Mutating a minibinder against a Pedobacter TlpA family protein

The target was a TlpA disulfide reductase family protein from Pedobacter.

Target sequence: MKKTTKLFLMAMLCLFLRQNIAAQQPTIQAFKVGDKLPESFWNQEYTIVQNGKTATQNLRNFKDKLLIFDFWATWCGSCIENFSFSDSLQRVHGDKLAIILVNCKNVSDKPERIANVMQEYGKNLRSITGDTILTKLFPHRVIPHYVWIESGQFRSATGSEFLTAEAILTLLKRRSEIEKITSKSVKN

Starting binder sequence: MRSIEEVYREVVREARRVAARRGARPLMLSQLDPERGIYLVELNDGTSVRFWLEGDRLRYRVEN

A model of the two together, with the target as the first chain:
Amino acid sequence: MKKTTKLFLMAMLCLFLRQNIAAQQPTIQAFKVGDKLPESFWNQEYTIVQNGKTATQNLRNFKDKLLIFDFWATWCGSCIENFSFSDSLQRVHGDKLAIILVNCKNVSDKPERIANVMQEYGKNLRSITGDTILTKLFPHRVIPHYVWIESGQFRSATGSEFLTAEAILTLLKRRSEIEKITSKSVKN
Amino acid sequence: MRSIEEVYREVVREARRVAARRGARPLMLSQLDPERGIYLVELNDGTSVRFWLEGDRLRYRVEN
Repeated sequence: MKKTTKLFLMAMLCLFLRQNIAAQQPTIQAFKVGDKLPESFWNQEYTIVQNGKTATQNLRNFKDKLLIFDFWATWCGSCIENFSFSDSLQRVHGDKLAIILVNCKNVSDKPERIANVMQEYGKNLRSITGDTILTKLFPHRVIPHYVWIESGQFRSATGSEFLTAEAILTLLKRRSEIEKITSKSVKN
Repeated sequence: MRSIEEVYREVVREARRVAARRGARPLMLSQLDPERGIYLVELNDGTSVRFWLEGDRLRYRVEN
């Protein structure tokens, strides 16, 4: 075998091994209800669309809120029907509640379609787009799907039947009462 | 062999029935161990309903 042929075969082997290593991503472990989400979760950056604008940001600003991930697709009529109600909840509870829509890459939505649906039905809402991370951290088979994060802890995963004004108000009132008690304790 | 989704839907249905008998509504659900069928549903009257699987059969207990 000529030296150039050996070098080519070695180069192709190295390229093949690099592709296999690069294609083999670290296994993402799903969270379980009760888990405190680690700092790496809060530092992770996402592509977020809001008011027709796209930005890259992490989720640190939502760590101290009642945080709800709302998994959706443009072909999911029942998901989109909830947008008006979600917008209402966000406006009423704005400083204490964050509803973040999540459009996963695996629902095969085109970016233009996502933008059009958001502009028409959810112009004041924000959505993570092209997500490959939250779907694996919070596995689900059916949408709409809601993941509830309270004070940095994974509380629950539900369908839309639990996304109600009563549930939100109750959770926020309980948190307010706990904060009052904790604040009094520290002052003593 | 019941799927996690089938068990979830049955838990919601049973929680609605338990709540209705009490004049209440389901308020929130916690999926404590969905693979083992362990759920806790809080009703808006303050009652909790614990669910678990025994084989393929969903069982529950009202907790005060």

All structures and binding effects described here were predicted by computation, and none is an experimental finding.

The first mutant changed E to Q at position 5 and Y to H at position 8, both in the binder's helix. E5 had rested against target V142, while Y8 had packed against target T158 and E161 and hydrogen bonded to E161 and the G159 backbone. This variant was predicted to lose much of its affinity. Q5 still reached V142, but H8 kept only the bond to E161. The shorter ring was the likelier cause, though neither mutation was tested alone.

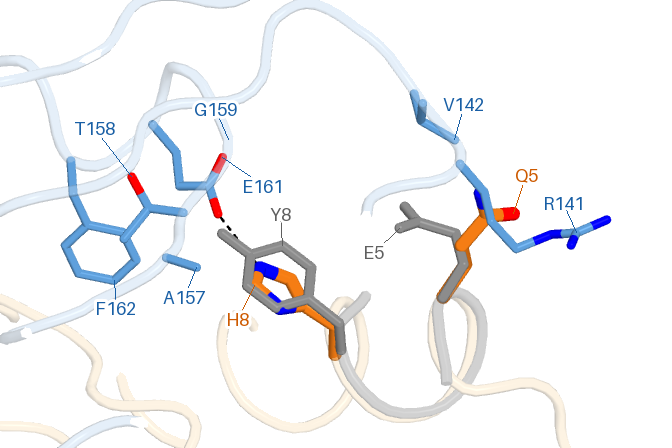
Y to H at position 8 and E to Q at position 5 near target V142, G159 and E161, with old side chains gray, new ones orange and target residues blue. Dashes in these pictures mark polar contacts in a single prediction; the discussion ignores those that don't recur across predictions.

Next came Y to V at position 8 with L to D at position 29. Y8 had bridged target T158, G159 and E161, and L29, on the binder's first strand, had made a backbone hydrogen bond to target S156 and leaned on F162. The predicted outcome for target engagement was a large loss. V8 made no lasting contact, and D29 kept leucine's contacts but brought a negative charge near target E161. Lost packing and repulsion may both have contributed.

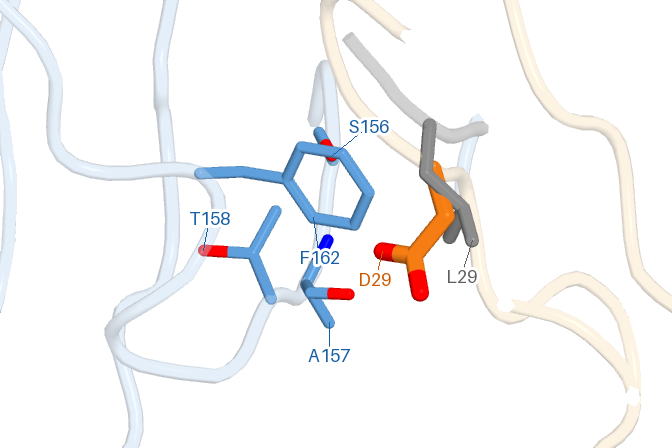
L to D at position 29, beside target S156, T158 and F162.

Another mutant paired R to Y at position 16 with Q to L at position 31. R16, in the helix, had only grazed target E161, and Q31, on the first strand, had touched target A157 and hydrogen bonded to its backbone. With these in the working design, modelled binding was essentially unchanged, and they were not kept. Y16 stayed peripheral, and L31 touched A157 without the hydrogen bond, suggesting that this bond was dispensable.

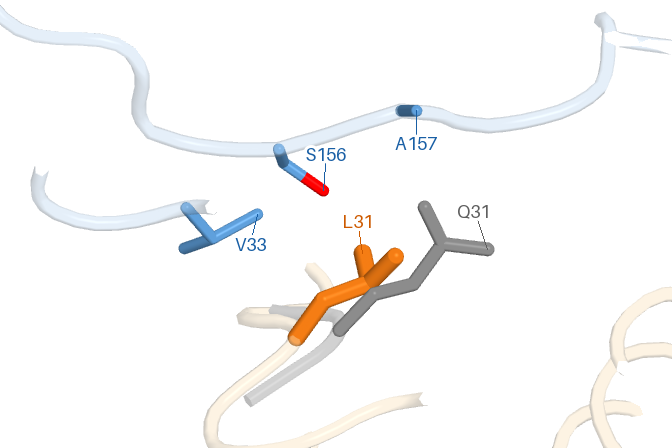
Q to L at position 31, near target V33, S156 and A157.

Three mutations followed together: V to H at position 12, Q to V at position 31 and E to Q at position 42. The helix residue V12 had lain against target E161 and F162, Q31 had met target A157, and E42, on the second strand, had formed a salt bridge with target R174. The set was predicted to destabilize the complex severely. The binder could not be placed reliably, so there were no contacts to explain the loss.

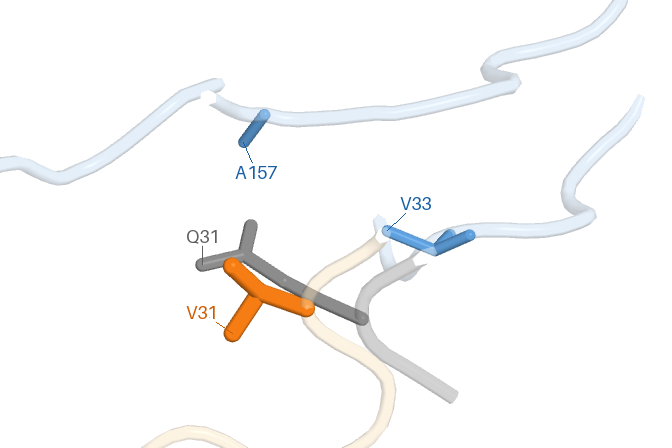
Q to V at position 31, with target V33 and A157.

Q to V at position 31 was then combined with L to R at position 27 and E to W at position 42. L27, on the first strand, had nestled against E166, A167 and T170 of a target helix, while Q31 and E42 had engaged target A157 and R174. This variant's predicted affinity fell sharply. Again no dependable arrangement emerged, leaving the cause open.

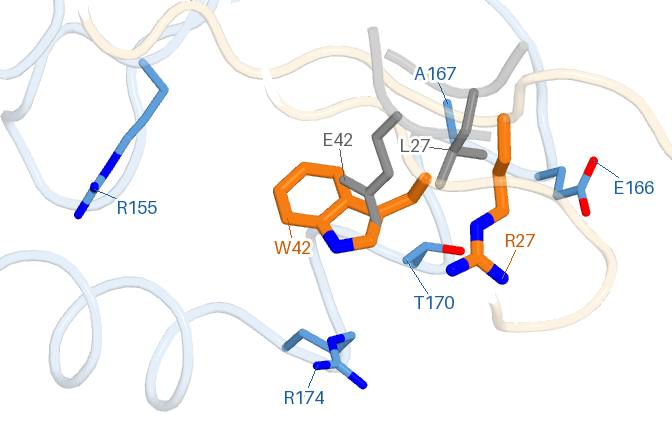
L to R at position 27 and E to W at position 42, near target E166, T170 and R174.

A single mutation, L to F at position 27, replaced the leucine lying on target E166, A167 and T170. The computed outcome for binding was no real change, and leucine stayed. F27 held A167 and T170 and traded E166 for L171, so this patch seemed to accept a larger hydrophobic group without rewarding it.

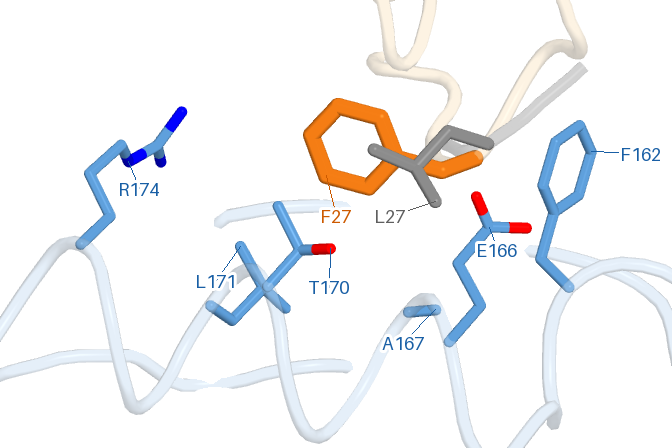
L to F at position 27, beside target A167, T170 and L171.

The next mutant carried M to Y at position 28 and E to Q at position 42. M28 had sat against target W148 and F162, and E42 had paired with target R174. When these entered the working design, predicted binding weakened. Y28 left the aromatic pair for target R155 and L171, hydrogen bonding to R155, and Q42 hardly reached R174. A new salt bridge from binder E5 to target R141 apparently could not offset the lost packing and charge pairing.

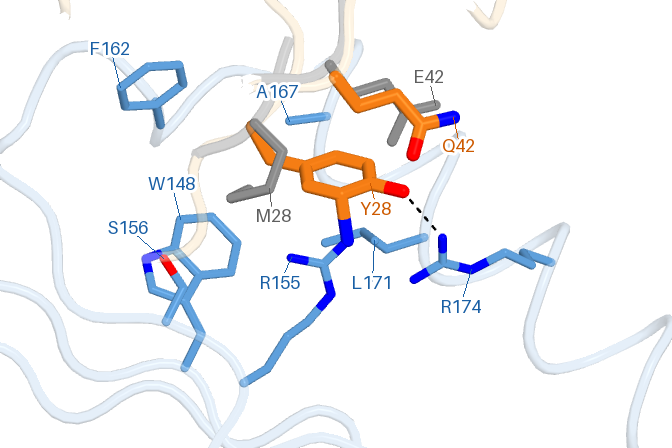
M to Y at position 28 and E to Q at position 42, among target W148, R155, F162 and R174.

Y to A at position 8 came with P to A at position 26. Y8 had gripped target T158, G159 and E161, and the loop residue P26 had touched target F162. The pair greatly destabilized the modelled complex. A26 still met F162, whereas A8 had no steady partner, pointing to the missing tyrosine as the likelier cause.

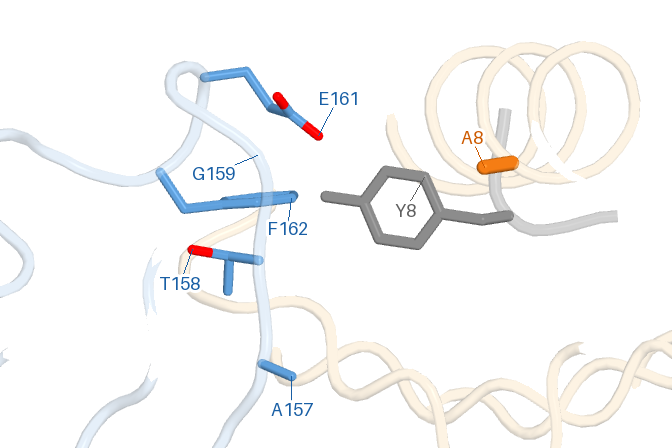
Y to A at position 8, facing target T158, G159 and E161.

Near the binder's N terminus, R to M at position 2 accompanied E to D at position 5. R2 had made no stable target contact, and E5 had rested on target V142. This variant gained predicted affinity and became the working design. M2 made no stable contact either, and D5 only brushed target R141 and V142, so the contacts did not explain the gain.

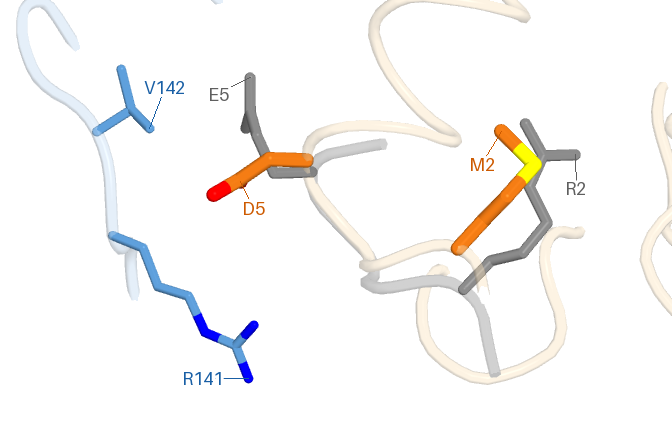
E to D at position 5 and R to M at position 2, with target R141 and V142.

Then came P to V at position 26 and S to N at position 30. P26 had packed against target F162, and S30 had skimmed target V33, R155 and S156. The predicted result for engagement was a heavy loss. V26 retained F162 and N30 remained marginal, but elsewhere binder V12 and N44 stopped packing against target E161 and E166, respectively. Removing the rigid proline may have shifted how the binder sat, though its effect was not isolated.

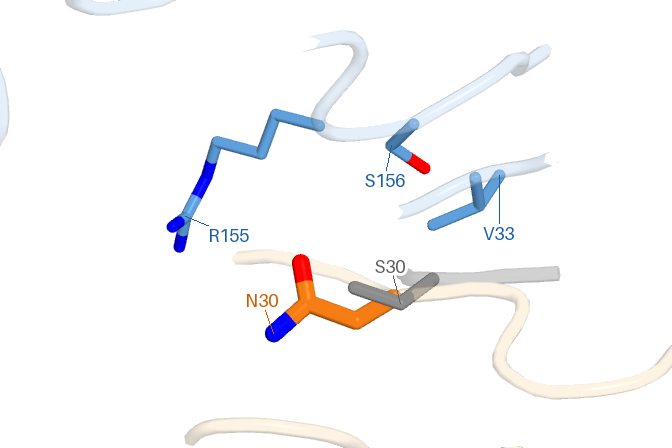
S to N at position 30, near target V33, R155 and S156.

V to I at position 18, in the helix, and V to I at position 62, on the fourth strand, changed residues that had no persistent target contact. Added to the working design, they weakened predicted binding. Neither isoleucine engaged the target, so the interface offered no explanation.

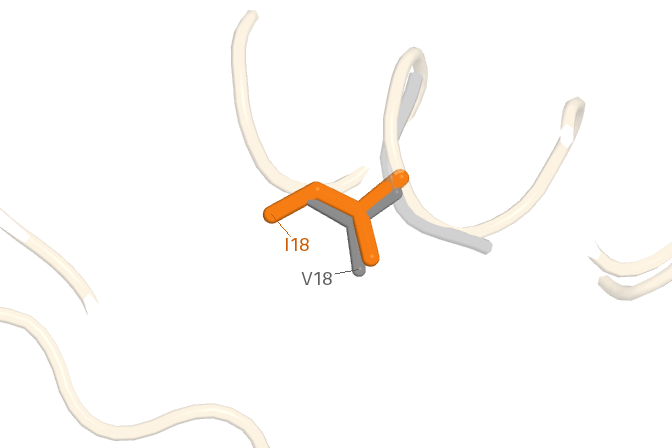
V to I at position 18, with no target residue near enough to draw.

L to Y at position 29 altered the strand residue that had bonded to target S156 and leaned on F162. It was predicted to stabilize the complex and was carried forward. Y29 kept both contacts and added target T158. Binder Y8 gained packing against target G159 and F162, while binder Q31 shifted its packing from target A157 to V33 and binder V12 lost target E161. The ring probably covered this surface more fully than leucine had.

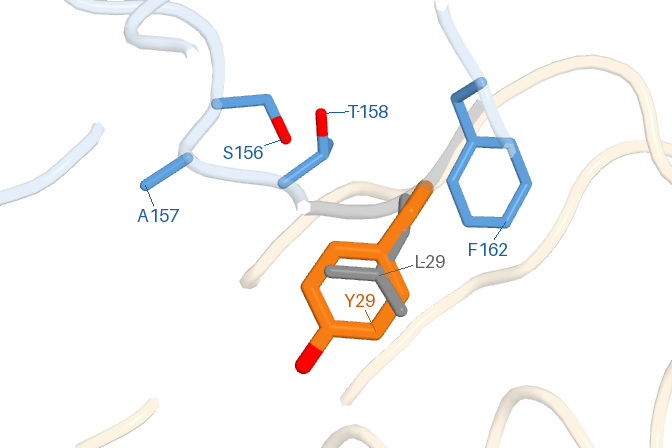
L to Y at position 29, beside target S156, T158 and F162.

Three neighbors then changed at once: Y to I at position 29, S to R at position 30 and Q to P at position 31. On the target, Y29 had contacted S156, T158 and F162, S30 had grazed R155 and S156, and Q31 had touched V33 and hydrogen bonded to S156 and A157. This variant was predicted to gain affinity and became the working design.

I29 preserved the tyrosine's contacts, and P31 lay against target S156 and A157. R30 formed a salt bridge with target E150, packed against R155 and bonded to its backbone, despite the nearby positive charges of target R155 and R174. Binder M28 gained packing on target S156 and F162, while Y8 lost its recently added packing and binder E35 lost a salt bridge to target K32. Arginine's reach plausibly helped, but the credit belonged to the set.

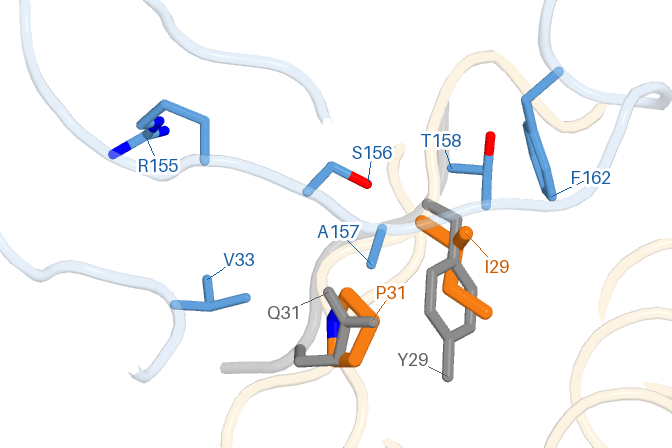
Y to I at position 29 and Q to P at position 31, along target S156, A157, T158 and F162.

R to L at position 30 and P to D at position 31 replaced the arginine engaging target E150 and R155 and the proline on target S156 and A157. The outcome for modelled binding was a loss. L30 scarcely met the target, while D31 touched target V33 and A157 and bonded to the A157 backbone. That bond probably could not make up for the arginine's missing interactions.

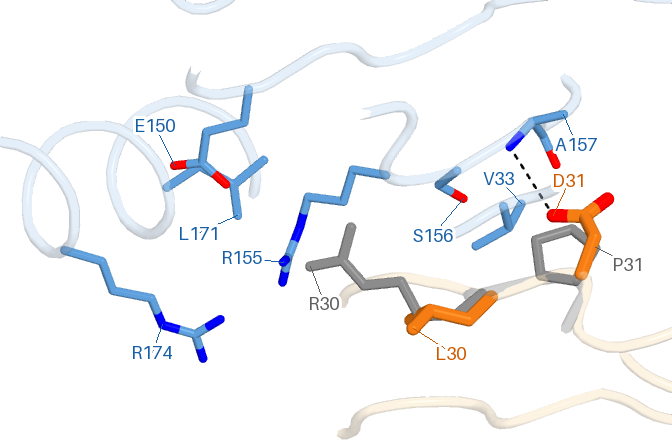
R to L at position 30 and P to D at position 31, near target V33, E150, R155 and A157.

L to M at position 27 revisited the leucine on target E166, A167 and T170. In the working design it left predicted binding about the same, and it was not adopted. M27 retained A167 and T170, which suggested that several hydrophobic shapes could serve here.

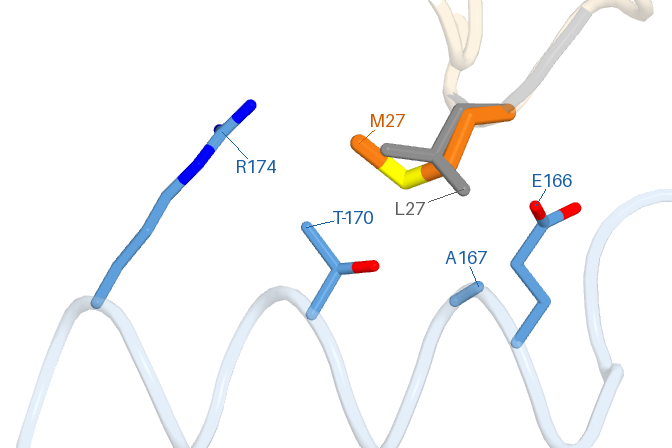
L to M at position 27, beside target E166, A167 and T170.

R to H at position 25 changed a loop residue that had formed a salt bridge with target E166. The complex's computed stability was essentially unchanged, and arginine stayed. H25 hydrogen bonded to E166, while binder N44 lost its hold on that residue. A polar partner seemed sufficient at position 25.

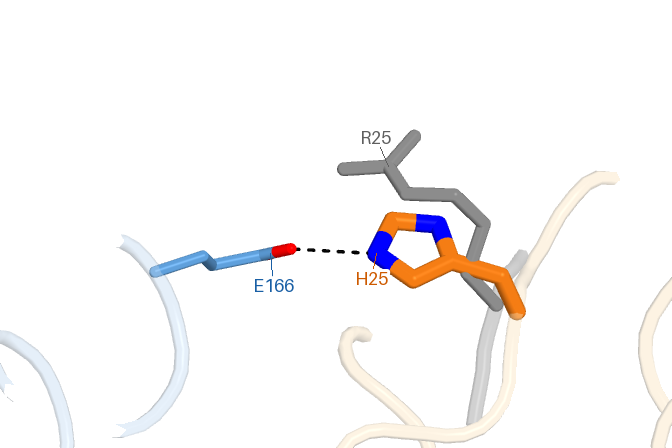
R to H at position 25, with target E166.

D to A at position 5 was paired with Y to F at position 8. By now D5 had formed a salt bridge with target R141, and Y8 still held target T158, G159 and E161. This variant lost predicted affinity. A5 had no steady contact, and F8, lacking the hydroxyl, made neither hydrogen bond and only skimmed the surface. Either loss could have mattered.

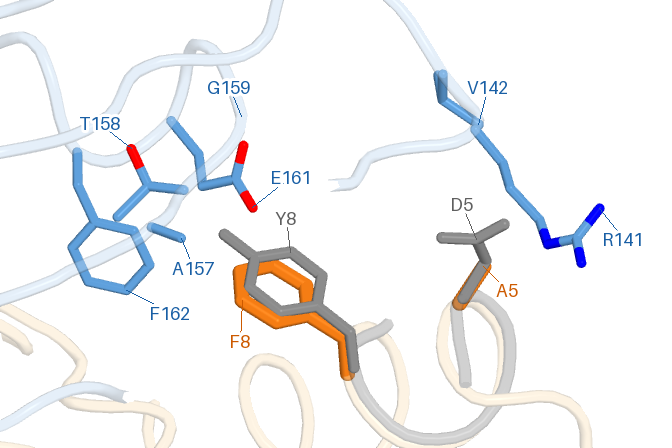
Y to F at position 8 and D to A at position 5, near target R141, G159 and E161.

The best design overall carried R to M at position 2, E to D at position 5, L to I at position 29, S to R at position 30 and Q to P at position 31. It was predicted to bind far better than the start, with a confidently modelled interface.

Final sequence: MMSIDEVYREVVREARRVAARRGARPLMIRPLDPERGIYLVELNDGTSVRFWLEGDRLRYRVEN

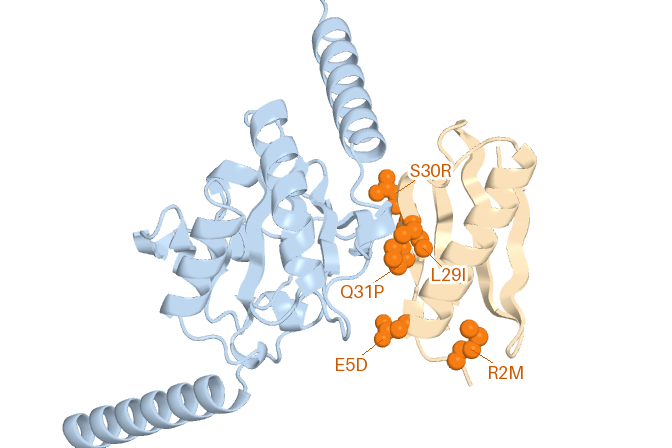
The whole final complex, with the target pale blue, the binder pale orange and side chains that differ from the start as orange spheres.

The predictions favored a binder that laid one strand along target R155 to T158 and surrounded target F162 with nonpolar side chains from positions 12, 26, 28 and 29. On that strand, they favored leucine, phenylalanine or methionine at 27, methionine at 28 against target W148, and tyrosine or isoleucine at 29. Isoleucine did best as part of a set with arginine at 30, reaching target E150, and proline at 31. In the helix, they favored tyrosine at 8 for its packing and its hydrogen bonds to target G159 and E161. Around this core, the best design had acidic residues at 5 and 42 facing target R141 and R174, and hydrogen bond donors at 25 and 44 facing target E166.

The changes to avoid were replacing binder Y8, V12, P26, M28, R30 or E42, and placing a charge at 27 or 29. Every such mutant was predicted to bind worse, though each carried more than one mutation, so the blame on any single position remained an inference.